Mutating a minibinder against a Bacillota FMN reductase-like protein

A phenylalanine in a surface loop is the landmark of this site on the target, an NADPH-dependent FMN reductase-like domain-containing protein from Bacillota. Around it lie a histidine, an asparagine, a methionine and several charged side chains. The binder has 68 residues and meets the site with two helices. All structures and binding effects described here are computed predictions, not measurements.

Target sequence: MKVVIVWSSPNENGLTASAKESFLSGLKKAGTEYEEVHLNKFKTEHCLACGNGWGTCRSEGRCIIKDDFESIYRKLMEADGIVFISAVYWHDVTEHMKAFIDRLRRCETGHNGFLAQKRCILIACAGGTGLGAIECLYNMEEALKHMGMRAYDRIPVIRYNRDYMLPALEQAGEVYVERLKDGFDMRY

Starting binder: VSEEELERELEEFYAASREFYKLKQKLENGEKLSPEEEARMRELRRTIERLKRTIVRILRALKKQKRQ

Computed backbone of the complex, before any changes:
Amino acid sequence: MKVVIVWSSPNENGLTASAKESFLSGLKKAGTEYEEVHLNKFKTEHCLACGNGWGTCRSEGRCIIKDDFESIYRKLMEADGIVFISAVYWHDVTEHMKAFIDRLRRCETGHNGFLAQKRCILIACAGGTGLGAIECLYNMEEALKHMGMRAYDRIPVIRYNRDYMLPALEQAGEVYVERLKDGFDMRY
Amino acid sequence: VSEEELERELEEFYAASREFYKLKQKLENGEKLSPEEEARMRELRRTIERLKRTIVRILRALKKQKRQ
């Protein structure tokens, strides 16, 4: 059992990093293997829209750009669970997260790509009132649905709710591992 | 295991996925599949799931070899 956390914020010690650490604490308590990918520390260029928008990403599942994208994509292939955590920028994900998701989507041709049916958790972190957090989560989930991934949860963390949401993220991490182990299909 | 083995399995996976997607698009467009197409779609689903497991095993094996 392995969980990969893909997170993005320029601030290593801000609300997004705190949310990541709280979720990780839950994974640690569950005793699951995990790996974190702080996108801001990797070279993941933006999509070049090769071949009228579809190049080797479509035909071979591989982006032509030689950077850190391929190694991160292989971590996601290996993962049983994937967690996406983004700081909110103007009602959306960070630039780094957007660039990564764009290239990932192009390699994941339709709903039958490698990541199809993987269960994920989506977390959006906003430092203020949180007005953009819900839209950020919506945009993330819509992009992931095009890759056939399914979210177990979509969790906004904002300045107002952090004192109870950060502890809740630890429990969410524990529950997520249990559900991955049980093959939970959200069919109560 | 080798990078070449991984590449062959990935090529097989993407080819199977493209064929499965074409059949699924017919259904989503409201078309009916023939009995042969339905059987093929079921076979492709099984093949895709097998290839995913094989690729994960190879990825893990390659990682262990590099750590040694």

Every mutation is in the binder, and each mutant is built on and compared with the best design so far.

What happens on changing lysine 63 to arginine, in the second helix?

Result: The mutation is expected to enhance affinity, and it is kept. Lysine forms a salt bridge with target Glu78, close to the like charge of target Lys2. Arginine retains both relationships, packs against Glu78 and also reaches target Glu33. Its broad guanidinium group probably suits these neighboring carboxylates better.

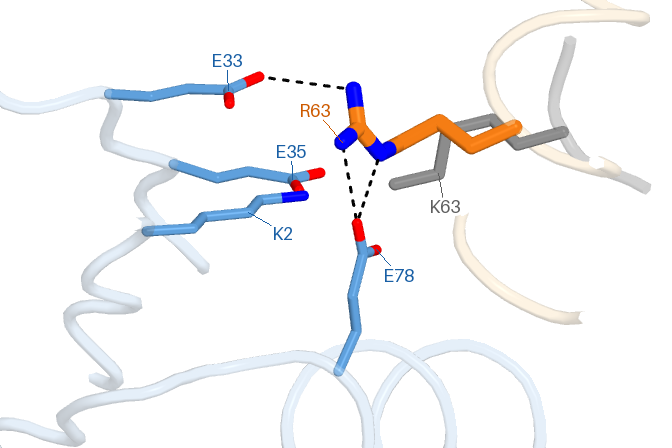
Lysine 63 to arginine near target Lys2, Glu33 and Glu78, with the old side chain gray, the new one orange and target residues blue. The close-ups each come from a single predicted structure, whose polar contacts are dashed; some don't hold up in repeat predictions, and the text doesn't count them.

What about glutamate 7 to glutamine, arginine 18 to leucine and lysine 52 to tyrosine together?

Result: This mutant is expected to reduce affinity greatly, and it is dropped. Beforehand, binder Glu7 pairs with target Arg62 and Arg74, while binder Arg18 and Lys52 hydrogen-bond to the backbone of target Ser59 and Gly113, respectively. The mutant cannot be placed reliably on the target, so its contacts are unknown and no single mutation can be blamed.

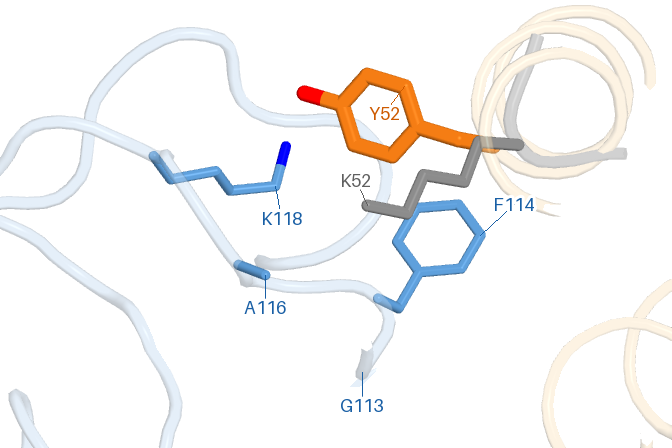
Lysine 52 to tyrosine, overlaid on the earlier pose near target Gly113 and Phe114.

How does leucine 6 to alanine, early in the first helix, fare?

Result: Alanine is expected to reduce affinity, so leucine stays. Leucine rests against target Arg74, whereas alanine makes no lasting contact. A methyl group seems too short to cover the arginine's hydrocarbon stem.

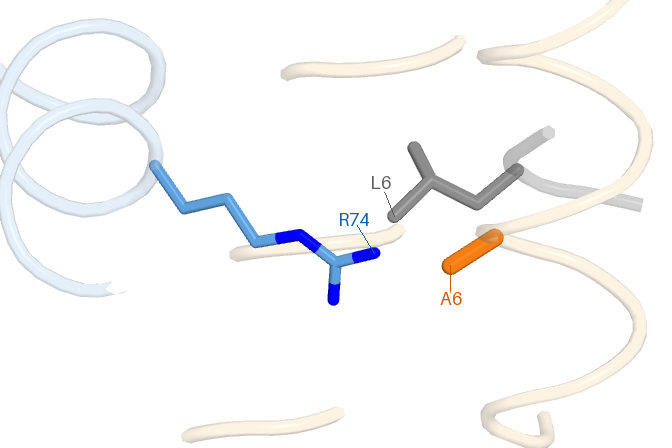
Leucine 6 to alanine beside target Arg74.

What follows from glutamate 7 to arginine, valine 56 to lysine and leucine 59 to serine?

Result: The combination is expected to reduce affinity sharply and is set aside. No trustworthy binding arrangement emerges, so any explanation is tentative. Position 7 reverses its charge beside target Arg62 and Arg74. In the second helix, polar groups replace the valine lying on target Phe114 and the leucine lying on target Arg74 and Met77. Any of these could contribute.

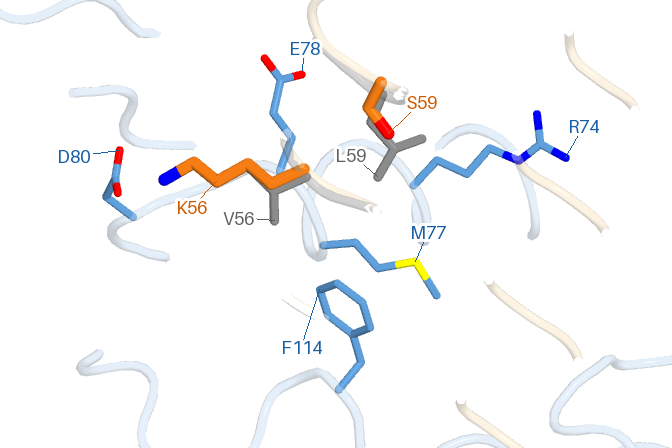
Leucine 59 to serine and valine 56 to lysine, overlaid on the earlier pose near target Arg74, Met77 and Phe114.

What does tyrosine 14 to arginine do in the middle of the first helix?

Result: Affinity is expected to stay about the same, and tyrosine remains. The ring lies against target Glu60 and Gly61. Arginine hydrogen-bonds to target His111 and the Glu60 backbone and forms a salt bridge with target Glu70, but it also approaches target Arg62 and Arg74. Attraction and repulsion may cancel.

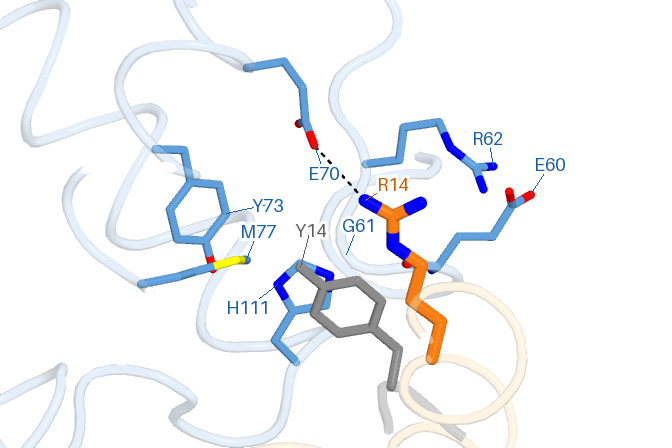
Tyrosine 14 to arginine among target Glu60, Arg62, Glu70 and His111.

How do glutamate 7 to aspartate, leucine 10 to glutamine and valine 56 to leucine work together?

Result: They are expected to reduce affinity and are not kept. The binder shifts, and its shorter Asp7 pairs with target Arg74 but not Arg62. Binder Gln10 trades packing on target Met77 for a hydrogen bond to Arg74, while binder Leu56 touches Met77 as well as target Phe114. Losing nonpolar contact at position 10 may matter, but this mutant does not isolate it.

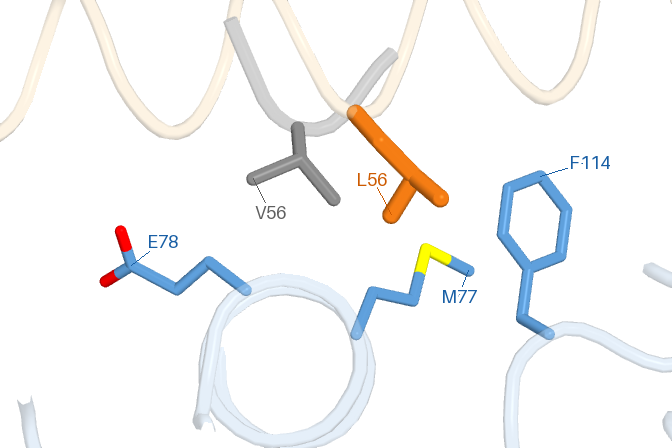
Valine 56 to leucine near target Met77 and Phe114.

What comes of arginine 63 to glutamine?

Result: This mutation is expected to reduce affinity, so arginine stays. The salt bridges to target Glu33 and Glu78 disappear, and glutamine only grazes Glu78. Positive charge here apparently outweighs any repulsion from target Lys2.

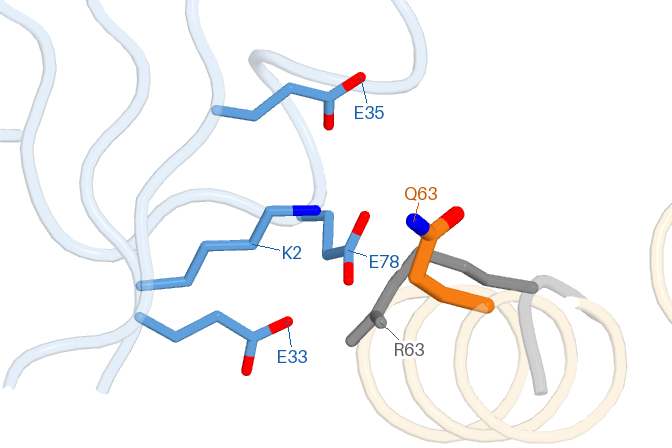
Arginine 63 to glutamine near target Lys2, Glu33 and Glu78.

What is the effect of glutamate 3 to arginine, leucine 10 to histidine and leucine 59 to asparagine?

Result: Together they are expected to reduce affinity by a large margin, and the mutant is discarded. Position 3 loses its salt bridge to target Arg74, and the binder moves. Binder His10 still touches target Met77, but binder Asn59 leaves Arg74 and Met77, and both new residues hydrogen-bond to target Glu78. These bonds may be poor compensation for the lost salt bridge and leucine packing.

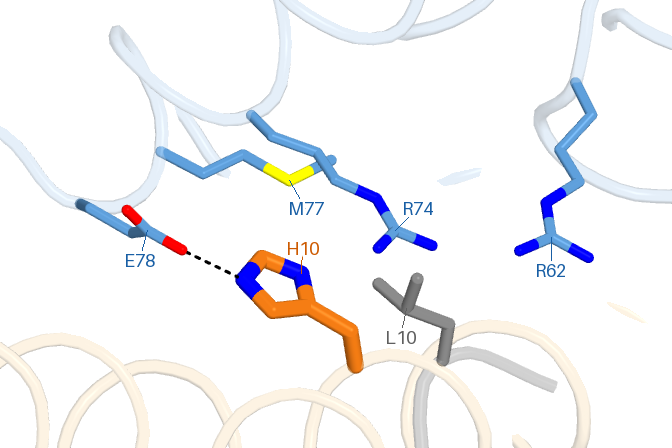
Leucine 10 to histidine near target Arg74, Met77 and Glu78.

And leucine 10 to phenylalanine alone?

Result: Phenylalanine is expected to enhance affinity greatly and joins the best design so far. Leucine packs against target Met77, while the ring covers both Met77 and target Arg74. An aromatic face suits methionine and arginine, which probably helps. The binder also shifts: its Glu11 replaces Glu7 as the partner of target Arg62, and its Glu3 releases Arg74. Some of the gain may come from this new fit.

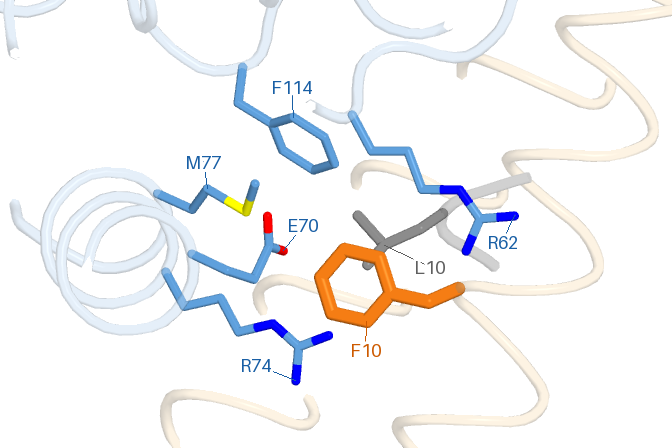
Leucine 10 to phenylalanine near target Arg62, Arg74 and Met77.

What do phenylalanine 13 to leucine, serine 17 to asparagine and lysine 22 to glutamate do along the first helix?

Result: They are expected to leave affinity roughly unchanged and are not adopted. Position 13 keeps target Phe114 and exchanges target Asn112 for His111. Position 17 leaves target Glu60 and hydrogen-bonds to Asn112 and the backbone of target Thr109 and Gly110. Neither residue at position 22 holds onto the target. The contacts seem to be rearranged without net benefit.

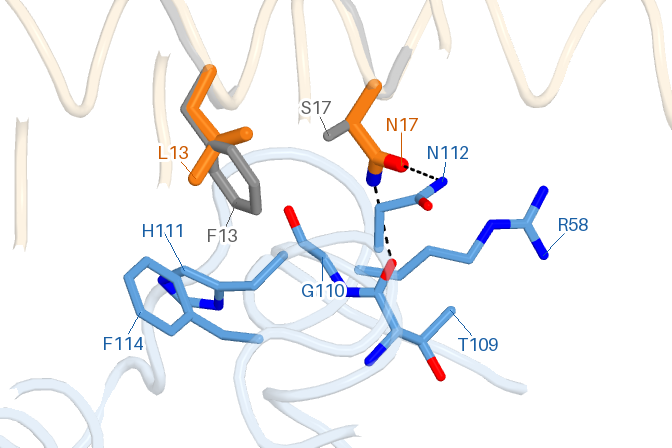
Serine 17 to asparagine and phenylalanine 13 to leucine near target Gly110, His111, Asn112 and Phe114, with the old binder overlaid on the new pose.

What if phenylalanine 13 to leucine and serine 17 to asparagine come with lysine 24 to arginine?

Result: This mutant is expected to enhance affinity, and all three mutations are carried forward. Binder Leu13 again packs on target His111 and Phe114. Binder Asn17 now hydrogen-bonds to His111 and the backbone of target Glu60 and Gly110. Binder Arg24 hydrogen-bonds to target Asn112, where lysine had no steady partner. The mutations arrive together, so this comparison cannot divide the credit.

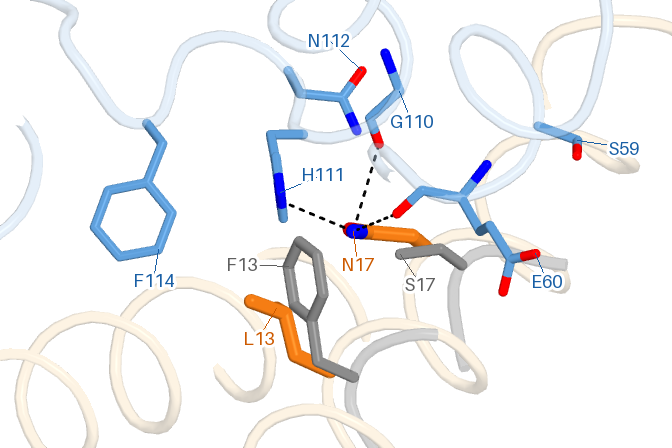
Serine 17 to asparagine and phenylalanine 13 to leucine near target Glu60, Gly110, His111 and Phe114.

What does the reversal, arginine 24 to lysine, show?

Result: Lysine is expected to reduce affinity, so arginine is retained. The hydrogen bond to target Asn112 goes, and binder Asn17 loses its hold on target Glu60. Since the charge is unchanged, arginine's reach and hydrogen-bonding geometry probably make the difference.

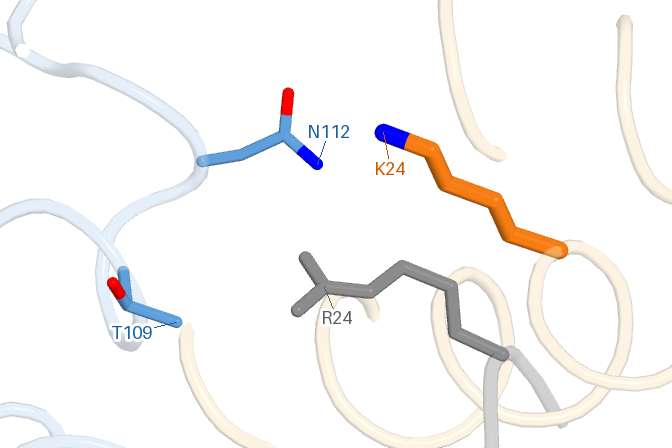
Arginine 24 to lysine near target Thr109 and Asn112.

How does leucine 13 to tyrosine compare?

Result: Little change in affinity is expected, and leucine stays. Tyrosine preserves the packing on target His111 and Phe114 and adds hydrogen bonding to His111. That may only repay the cost of taking polar groups out of water.

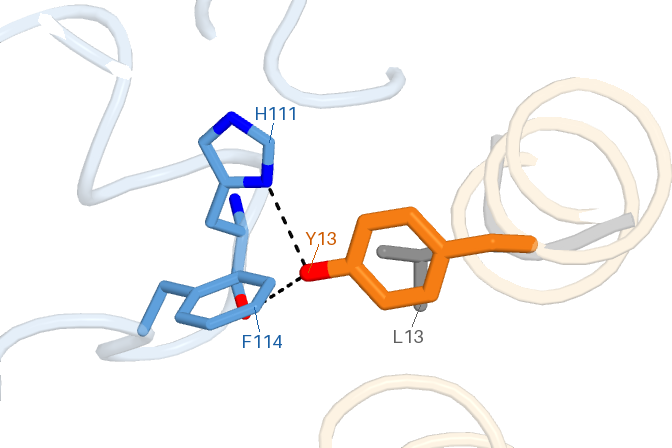
Leucine 13 to tyrosine beside target His111 and Phe114.

What does tyrosine 14 to arginine do in the present design?

Result: Here it is expected to reduce affinity and is rejected. Tyrosine now packs against target Glu60, Arg62 and His111. Arginine hydrogen-bonds to His111 and the Glu60 backbone, but sits near Arg62 without the Glu70 salt bridge it made earlier. Binder Phe10 also loses target Arg74, and binder Glu11 loses Arg62. Less well compensated repulsion could explain why the same mutation fares differently.

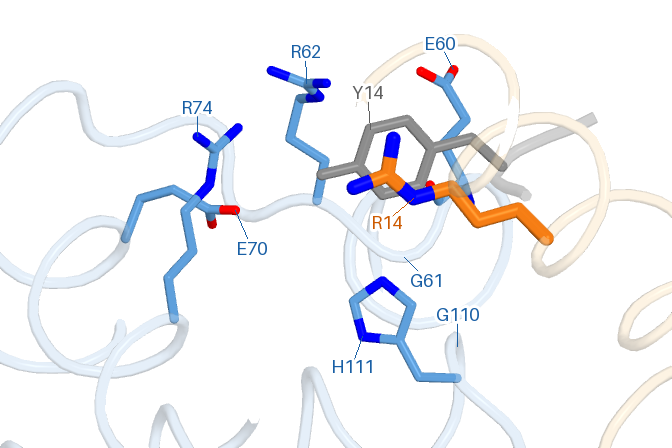
Tyrosine 14 to arginine among target Glu60, Arg62, Glu70 and His111.

What about arginine 24 to alanine?

Result: Alanine is expected to reduce affinity and is not kept. As with lysine, the bond to target Asn112 vanishes and binder Asn17 leaves target Glu60. The parallel supports a specific role for the guanidinium group.

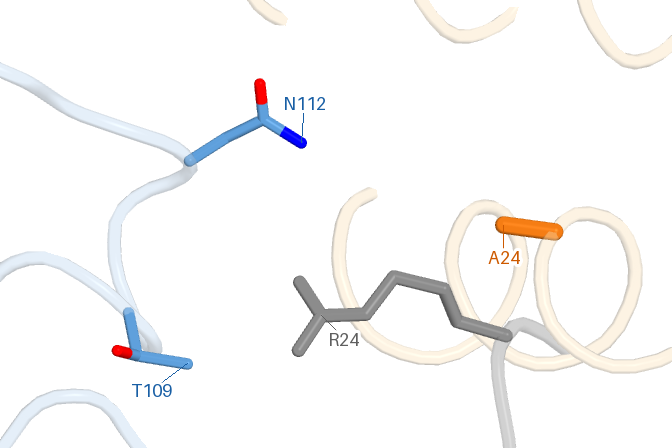
Arginine 24 to alanine near target Thr109 and Asn112.

What results from glutamate 7 to leucine, isoleucine 55 to leucine and leucine 59 to isoleucine?

Result: The set is expected to reduce affinity and is dropped. Binder Leu7 cannot keep the salt bridge to target Arg74, although binder Glu3 forms one. Position 55 only brushes target Phe114 either way, and binder Ile59 adds target Met77 to its contacts. The lost charge is a plausible cause, as is isoleucine's weaker preference for helices, but neither is isolated.

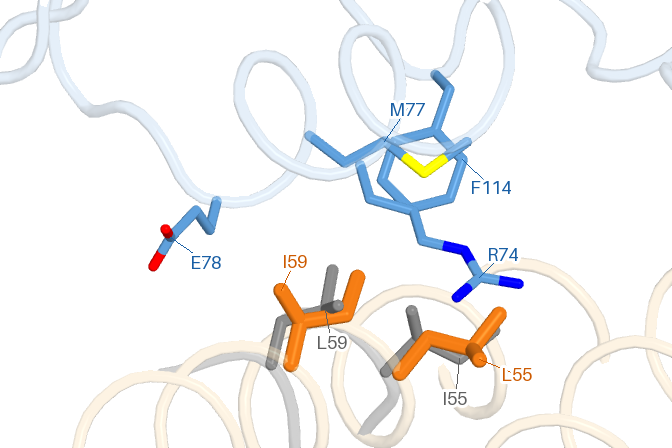
Leucine 59 to isoleucine and isoleucine 55 to leucine near target Arg74, Met77 and Phe114.

How does leucine 59 to methionine fare?

Result: Affinity is expected to hold about level, so leucine remains. Both side chains pack on target Arg74 and Glu78, and methionine also reaches target Met77. Its greater flexibility may offset the extra contact.

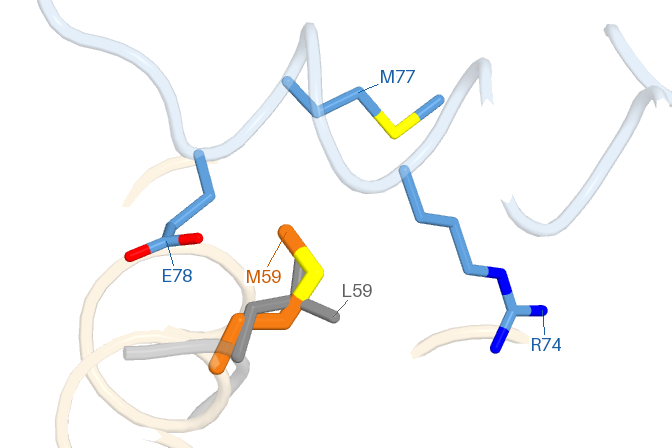
Leucine 59 to methionine beside target Arg74, Met77 and Glu78.

What happens with asparagine 17 to serine, valine 56 to threonine and arginine 63 to serine?

Result: This mutant is expected to reduce affinity substantially and is discarded. Binder Ser17 keeps the bond to the target Gly110 backbone but loses target Glu60 and His111. Binder Thr56 only skims target Phe114. Binder Ser63 has a hydrogen bond to target Glu78 in place of the salt bridges. The earlier glutamine mutant suggests that losing Arg63 explains part of the decline.

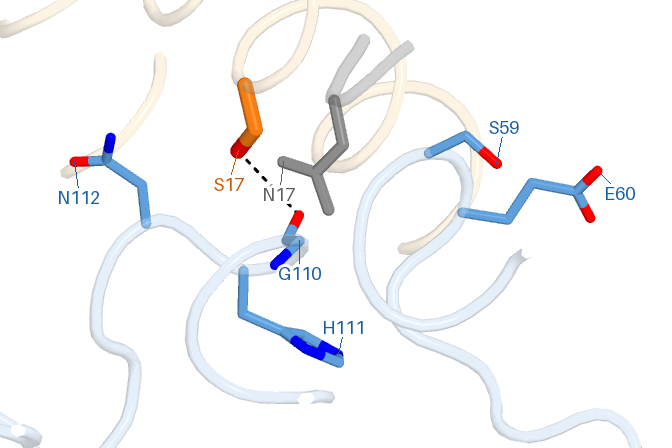
Asparagine 17 to serine near target Glu60, Gly110 and His111.

The best design overall combines leucine 10 to phenylalanine, phenylalanine 13 to leucine, serine 17 to asparagine, lysine 24 to arginine and lysine 63 to arginine. Its interface is modelled with confidence, and its predicted affinity is far above that of the starting binder.

Final binder: VSEEELEREFEELYAANREFYKLRQKLENGEKLSPEEEARMRELRRTIERLKRTIVRILRALRKQKRQ

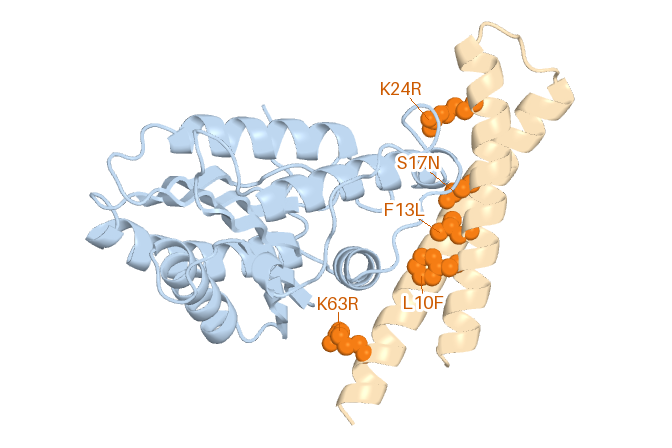
The final complex, with the target pale blue, the binder pale orange and side chains that differ from the start as orange spheres.

For this target, the predictions favor nonpolar packing bordered by well-placed polar groups. The clearest single-mutation gain is phenylalanine at binder position 10, against target Arg74 and Met77. Arginine is preferred at position 63, facing target Glu33 and Glu78, and at position 24, reaching target Asn112. Leucine and tyrosine serve about equally at position 13, as do leucine and methionine at 59. Binder Val56 covers target Phe114, Asn17 bonds to the target backbone, and Glu7 and Glu11 meet target arginines, though none of these is tested alone.

The predictions argue against shortening binder Leu6 to alanine, replacing Arg24 or Arg63, and putting arginine at position 14, where it ranges from neutral to harmful. Polar residues at positions 10, 56 and 59 and loss of the negative charge at 7 also look unfavorable, but that evidence comes only from combined mutations.